Binder design review: the DUF5678 domain-containing protein from Methanosarcinales

Target sequence: MMDIRELYRRYGSGHIACIDDTVVAHDKTFKKVFETVKENGLLGNKHLIFRFIPPEESVCVYQLCS

Starting minibinder: SIEELYQAALNAENYKTAILALMVYMGEDVDEEEVMYNPEVLIRKGAELLRKHPELIKIVKRILEQAKKEGREDWVRVLEKVLKEAN

The two are predicted to dock like this:
């Protein structure tokens, strides 16, 4: 799986969908990424991963949950 | 399909993205930035989603059980709160 810093350099902040190490969709919104994956029939792929690329390295606020 | 949605949610990097996937699948228009950065809003909107779409309750319960099996403790805590608030 590609490193998050490499993904940021390549795609900027936003959302991506990957199958293994191949990015099959990217966009600023998750809605567009999800719809692209769905329209291409990839939703059921067990190797599919949805990732979020934060705009900065401040991921703590994004990942905090209680 | 429902099975595809379950798998897509489980394949999300984190529980925020998983819940967002459920919202988008059902066609809900959601403020993604608000949900992704505010855990209390995420839980409230997730519960509203389940109240509006009760068929998702079984899917969320399946996701919760798999998260327990895999030791995804943050997923478990949040999904339990969503289910409780949806009730």
């Amino acid at each position: 799986m590609m490193d998050i810093r490499e993904l940021y350099r390549r795609y900027g902040s936003g959302h991506i969908a990957c199958i293994d190490d191949t990015v099959v969709a990217h966009d600023k919104t998750f809605k567009k990424v999800f719809e692209t994956v769905k329209e291409n029939g990839l939703l059921g792929n067990k190797h599919l991963i949805f990732r979020f690329i934060p705009p900065e390295e401040s991921v703590c606020v994004y990942q905090l949950c209680s | 399909s429902i099975e595809e949605l379950y798998q897509a949610a489980l394949n999300a990097e984190n529980y925020k993205t998983a819940i967002l996937a459920l919202m988008v699948y059902m066609g809900e228009d959601v403020d993604e930035e608000e949900v992704m950065y505010n855990p209390e809003v995420l839980i409230r909107k997730g519960a509203e989603l389940l109240r509006k779409h009760p068929e998702l309750i079984k899917i969320v319960k399946r996701i919760l059980e798999q998260a327990k099996k895999e030791g995804r403790e943050d997923w478990v805590r949040v999904l339990e709160k969503v289910l409780k608030e949806a009730n």

All structures and binding outcomes here are computer predictions, not measurements.

1. Glu13Asn/Lys16Trp/Glu32Tyr/Lys81Thr lowers predicted binding relative to the parent sequence, the best design so far. Loop residue Asn13 loses glutamate's salt bridge to target Arg51, and Tyr32 in helix 3 gives up hydrogen bonds to the backbone of target Phe30 and Lys31. These losses probably outweigh Trp16's new packing against target His15 and Phe52. Thr81 makes no contact.

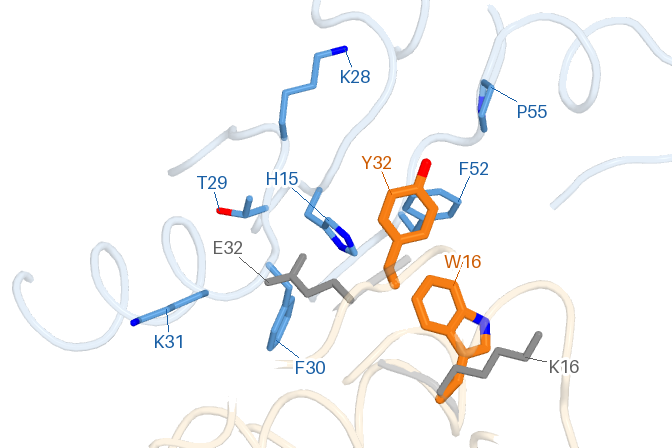
Glu32Tyr and Lys16Trp near target His15, Phe30 and Phe52, with old side chains gray, new ones orange and target residues blue. These views use one predicted model apiece and draw its polar contacts as dashes; some don't hold up in repeat predictions, and the text doesn't count them.

2. Under Lys16Pro/Met26Leu, predicted affinity holds about level, and the parent sequence stays. In helix 2, Pro16 meets target Tyr62 where lysine had no steady partner, while position 26 remains off the interface. The added contact brings no evident benefit.

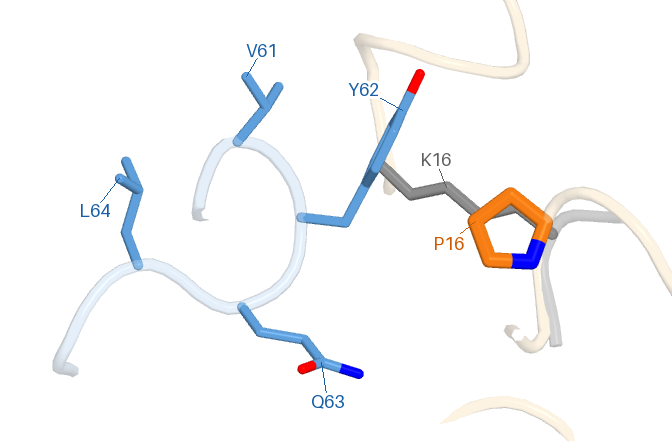
Lys16Pro beside target Val61, Tyr62 and Leu64.

3. Tyr25Ala/Glu32Asp/Ile43Val/Lys81Gln leaves modelled binding essentially unchanged and is not kept. Ala25 still touches target Phe34. Asp32 loses some packing and the bond to target Lys31, but keeps the one to the Phe30 backbone and adds another to His15, suggesting that a shorter acid can serve here. Binder positions 43 and 81 make no contact.

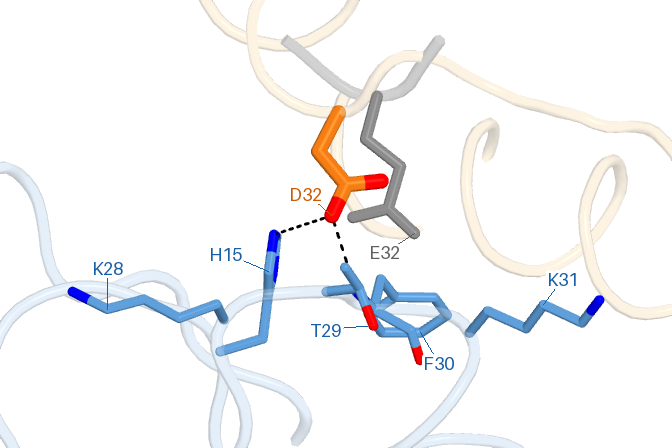
Glu32Asp near target His15, Phe30 and Lys31.

4. For Asn11Trp/Val24Met, predicted binding falls sharply, and the mutant cannot be placed reliably on the target. In the parent sequence, Asn11 in helix 1 hydrogen-bonds to the backbone of target Asn45, Leu48 and Phe50, while Val24 rests against target Phe30, Lys31 and Phe34. Either larger side chain might crowd its site.

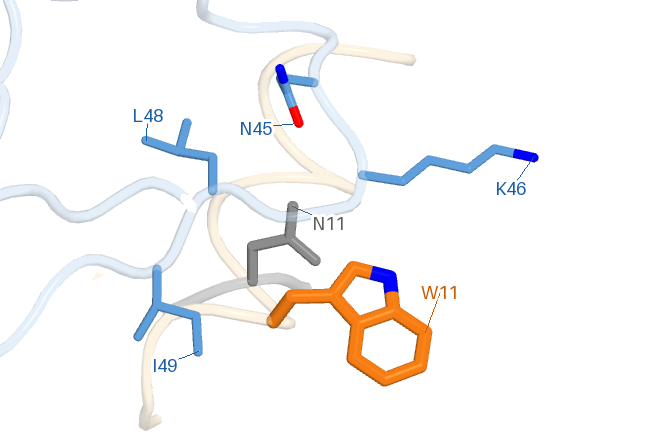
Asn11Trp laid onto the parent's pose, near target Asn45, Lys46 and Leu48.

5. Under Ile2Asp/Tyr37Phe, predicted affinity rises, and this mutant becomes the parent sequence. Phe37 in helix 3 lies against target Phe52 just as tyrosine did, and position 2 is away from the target before and after. The contacts do not explain the gain.

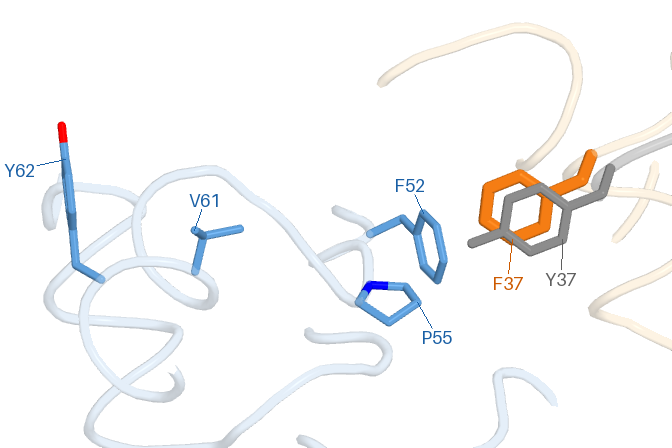
Tyr37Phe near target Phe52, Pro55 and Tyr62.

6. Ala8Ser/Glu13Arg/Leu20Val/Phe37Tyr greatly impairs predicted binding. Arg13 puts a positive charge beside target Arg51, replacing a salt bridge with likely repulsion, and the loop's bonds to the backbone of target Phe50 and Phe52 disappear. Tyr37 also leaves Phe52. Val20 still contacts target Phe30, and Ser8 gains a bond to the target Leu43 backbone. Charge reversal is the leading suspect, though it is not tested alone.

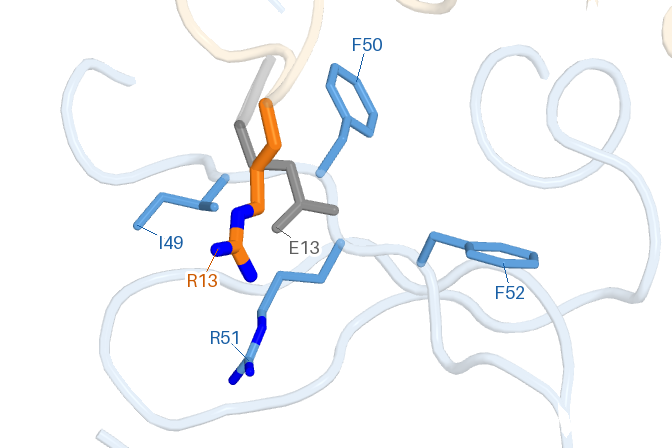
Glu13Arg beside target Phe50, Arg51 and Phe52.

7. With Thr17Ile/Pro39Glu, the direction of predicted binding is upward, giving a new parent sequence. Threonine in helix 2 contacted target Phe30 and Phe50, and Ile17 extends this to Arg51 and Phe52. A larger, nonpolar side chain plausibly suits these aromatic rings better. Glu39 only grazes target Cys65, and binder Glu13 gains a hydrogen bond to target Tyr62.

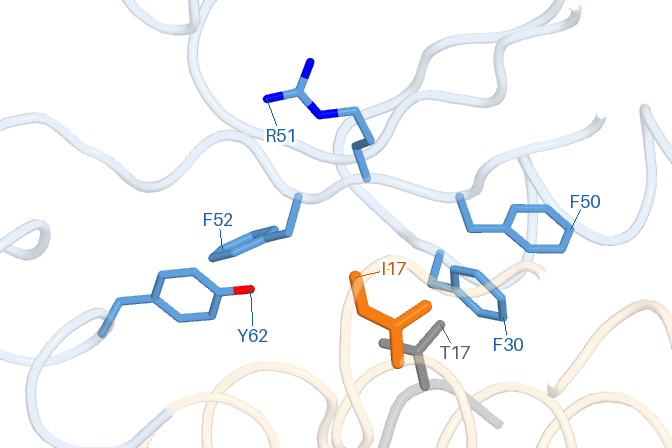
Thr17Ile among target Phe30, Phe50, Arg51 and Phe52.

8. Under Ala8Pro/Ile17Gln, predicted affinity drops. Gln17 hydrogen-bonds to target His15 and the Arg51 backbone but loses Phe30, placing a polar group in a largely hydrophobic patch. Pro8 contacts target Leu43, yet proline may distort helix 1, where Asn11 loses its backbone bond to target Phe50. Either mutation could be responsible.

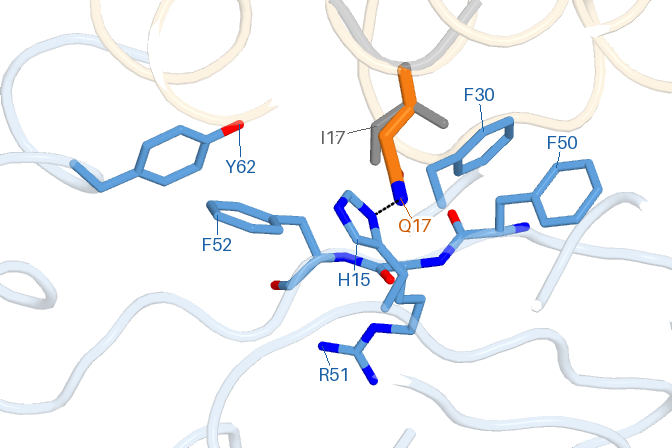
Ile17Gln near target His15, Phe30, Phe50 and Arg51.

9. Asn11Leu/Phe37Ser weakens modelled binding severely. Leucine has no amide to bond with the target backbone, and it touches only target Lys46, having lost Asn45, Leu48 and Phe50. The small Ser37 abandons the ring's contacts with target Phe52, Ser58 and Tyr62. Two separate parts of the interface thus give way together.

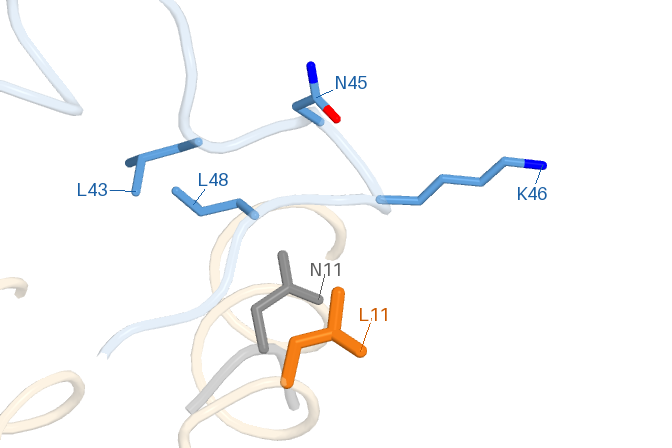
Asn11Leu near target Asn45, Lys46 and Leu48.

10. For Phe37Tyr/Leu42Ala, predicted binding stays about the same, so the parent sequence stands. Tyr37 keeps target Phe52 but loses Ser58 and Tyr62, while binder Tyr25 picks up target Leu43. Position 42 in helix 4 makes no contact either way. Either ring appears acceptable at 37.

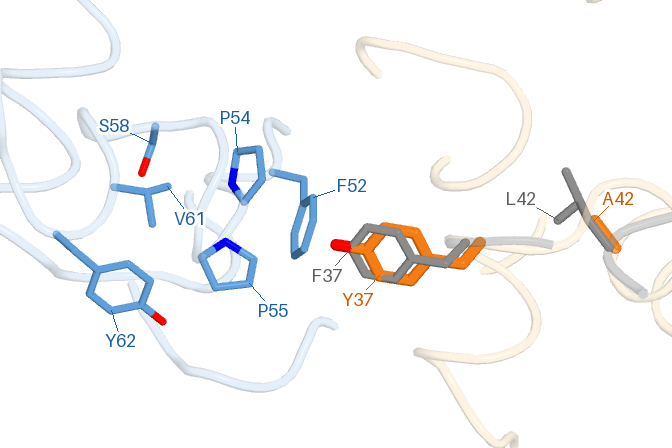
Phe37Tyr and Leu42Ala, with target Phe52, Ser58 and Tyr62.

11. Under Lys16Ala/Ala21Ile, computed affinity hardly moves, and the mutant is not kept. Ala16 loses the packing and hydrogen bond that lysine now makes with target Cys65. Ile21 in helix 2 keeps target Phe30 and trades Phe34 for Phe50. Binder Asn11 also exchanges its usual contacts for a bond to the target Lys46 backbone, so that network seems to tolerate some rearrangement.

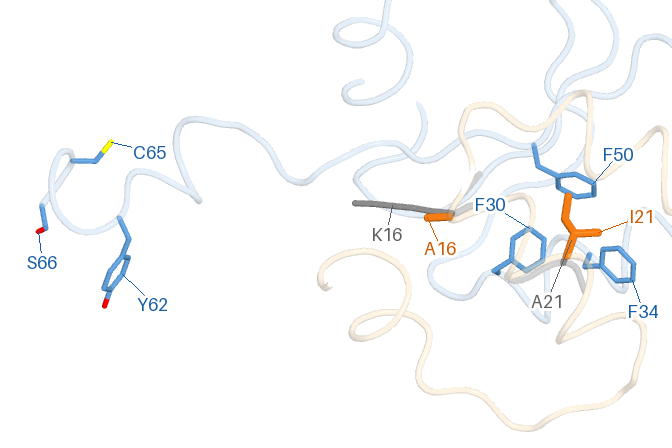
Ala21Ile and Lys16Ala, with target Phe30, Phe34, Phe50 and Cys65.

12. Lys16Ala/Ala21Asn/Val24Ala/Arg51Lys reduces predicted binding. Asn21 brings a polar amide against target Phe30, Phe34 and Phe50, whose rings are poor partners for it, and the smaller Ala24 loses target Lys31. These seem the likelier causes, since Lys16Ala was tolerated in mutant 11 and the binder's own position 51 makes no contact.

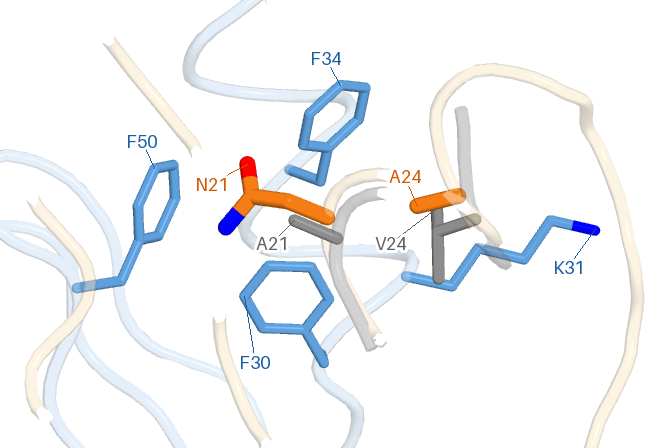
Ala21Asn and Val24Ala near target Phe30, Lys31, Phe34 and Phe50.

13. With Gln7Leu/Lys16Gly/Ala21Phe/Phe37Glu, the direction of predicted binding is downward. Phe21 adds contacts with target Leu43 and Phe50, but Leu7 loses target Gly44, Gly16 loses Cys65, and binder Asn11 shifts to target Lys46 again. Glu37 replaces a ring with a charge and leaves target Phe52. The extra packing at 21 apparently cannot offset the losses, and its bulk may contribute to them.

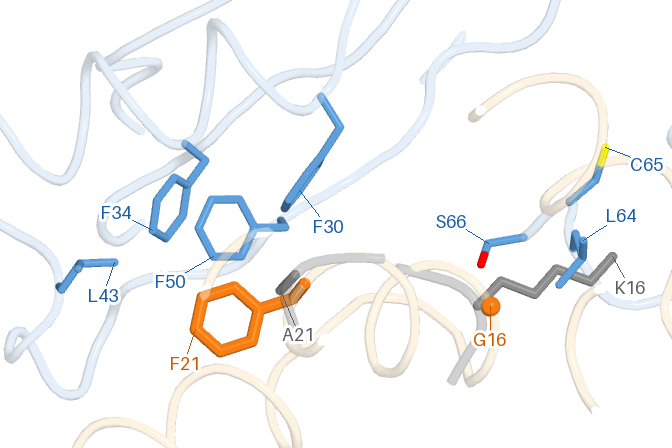
Ala21Phe and Lys16Gly, with target Phe30, Phe34, Leu43, Phe50 and Cys65.

14. Under Glu13Asp/Phe37Tyr, predicted affinity declines. Asp13 keeps the negative charge and the backbone bond to target Phe50, but loses the Arg51 salt bridge and the bonds to Phe52 and Tyr62. Tyr37 only brushes target Phe52 and Pro55. Since tyrosine was tolerated in mutant 10, the likelier explanation is that aspartate is too short.

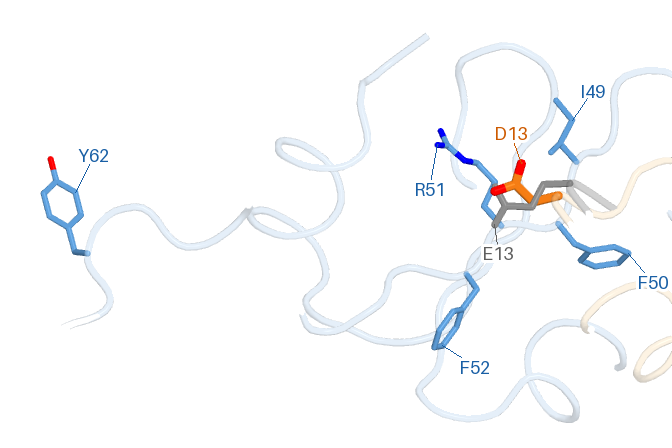
Glu13Asp beside target Phe50, Arg51, Phe52 and Tyr62.

15. Glu4Asp/Glu32Phe cuts predicted binding substantially. Position 4 stays in glancing contact with target Leu43 and Gly44. Phe32 moves to target His15 and Phe52, giving up packing at Thr29 and Phe30 and the bonds to the Phe30 and Lys31 backbone. A phenyl ring cannot replace a carboxylate as an acceptor for backbone NH groups, which probably accounts for much of the loss.

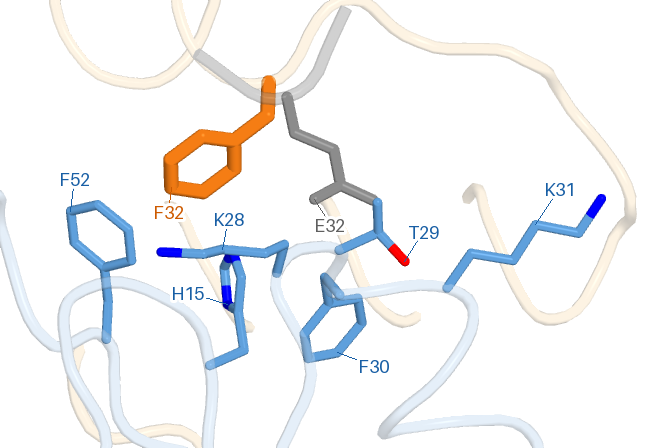
Glu32Phe near target His15, Thr29, Phe30, Lys31 and Phe52.

16. For Glu32Phe/Phe37Leu, predicted binding drops steeply. Phe32 again exchanges its backbone hydrogen bonds for contact with target His15 and Phe52. Leu37, although hydrophobic, holds none of the former ring's contacts, and binder Ile17 loses target Phe50 and Phe52. A second large loss with Phe32 strengthens the case for an acid there.

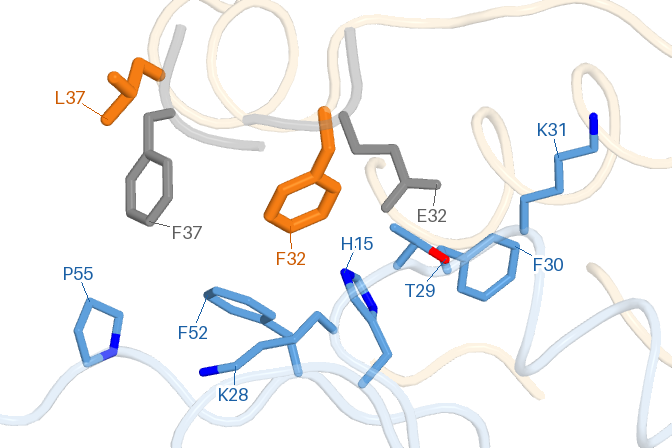
Glu32Phe and Phe37Leu, with target His15, Phe30, Lys31 and Phe52.

17. Under Met23Ile/Phe37Tyr/Leu42Ala/Lys58Arg, predicted affinity improves, and the mutant becomes the parent sequence. Tyr37 keeps target Phe52 and swaps Ser58 and Tyr62 for Leu64, while binder Tyr25 gains target Leu43. The other three mutated positions make no contact. Only Met23Ile/Lys58Arg separates this from the neutral mutant 10, so that pair may help indirectly, perhaps through the binder's fold.

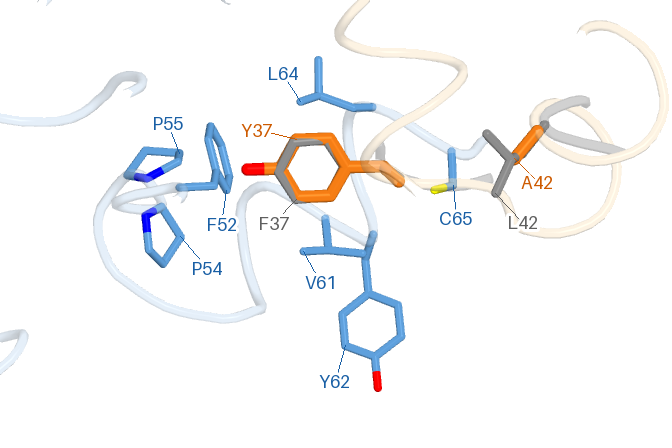
Phe37Tyr and Leu42Ala, with target Phe52, Tyr62 and Leu64.

18. Gln7Asp/Asn11Tyr impairs predicted binding, and the parent sequence stays. The shorter Asp7 loses target Gly44 and Lys46. Tyr11 merely skims target Leu48, Ile49 and Phe50, with none of asparagine's hydrogen bonds. As with tryptophan and leucine, a bulkier residue seems a poor substitute for the small amide.

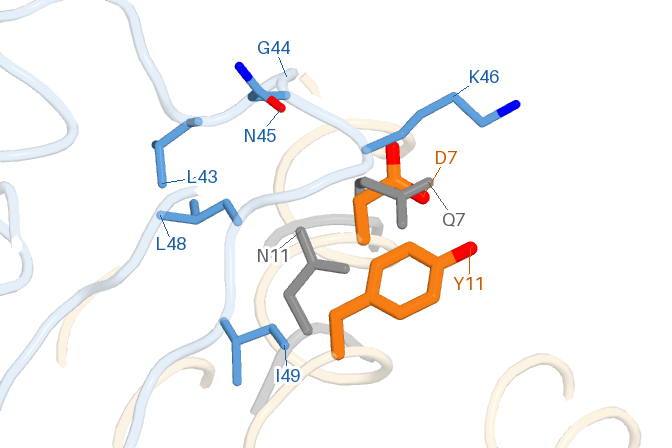
Asn11Tyr and Gln7Asp near target Gly44, Asn45, Lys46 and Leu48.

The best design is mutant 17, which has a confidently modelled interface and far better predicted binding than the start. It carries Ile2Asp/Thr17Ile/Met23Ile/Pro39Glu/Leu42Ala/Lys58Arg, with position 37 back at tyrosine.

Final sequence: SDEELYQAALNAENYKIAILALIVYMGEDVDEEEVMYNEEVAIRKGAELLRKHPELIRIVKRILEQAKKEGREDWVRVLEKVLKEAN

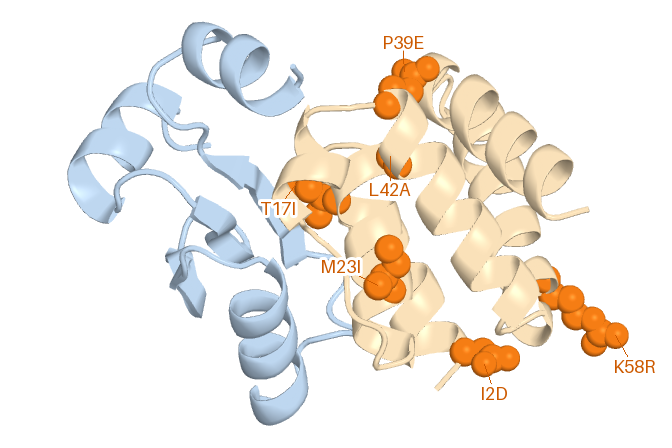
The whole final complex, with the target pale blue, the binder pale orange and side chains that differ from the start as orange spheres.

The predictions favor a binder that covers target Phe30, Phe34, Phe50 and Phe52 with nonpolar side chains. Helix 2 supplies Ile17, Leu20, Ala21, Val24 and Tyr25, and helix 3 adds Met36 and a ring at 37, either phenylalanine or tyrosine. Three polar binder residues complete the fit: Asn11 bonds to the backbone of target Asn45, Leu48 and Phe50, Glu13 is long enough to pair with target Arg51, and an acid at 32 meets the target backbone at Phe30. Binder position 16 appears comparatively forgiving.

Because every mutant combines changes, these preferences are inferences. The predictions argue against bulky residues at binder position 11, shorter or positive ones at 13, polar amides at 17 or 21, rings at 32, and removing the ring at 37. They also give little reward for extra contacts gained at the expense of the three polar anchors.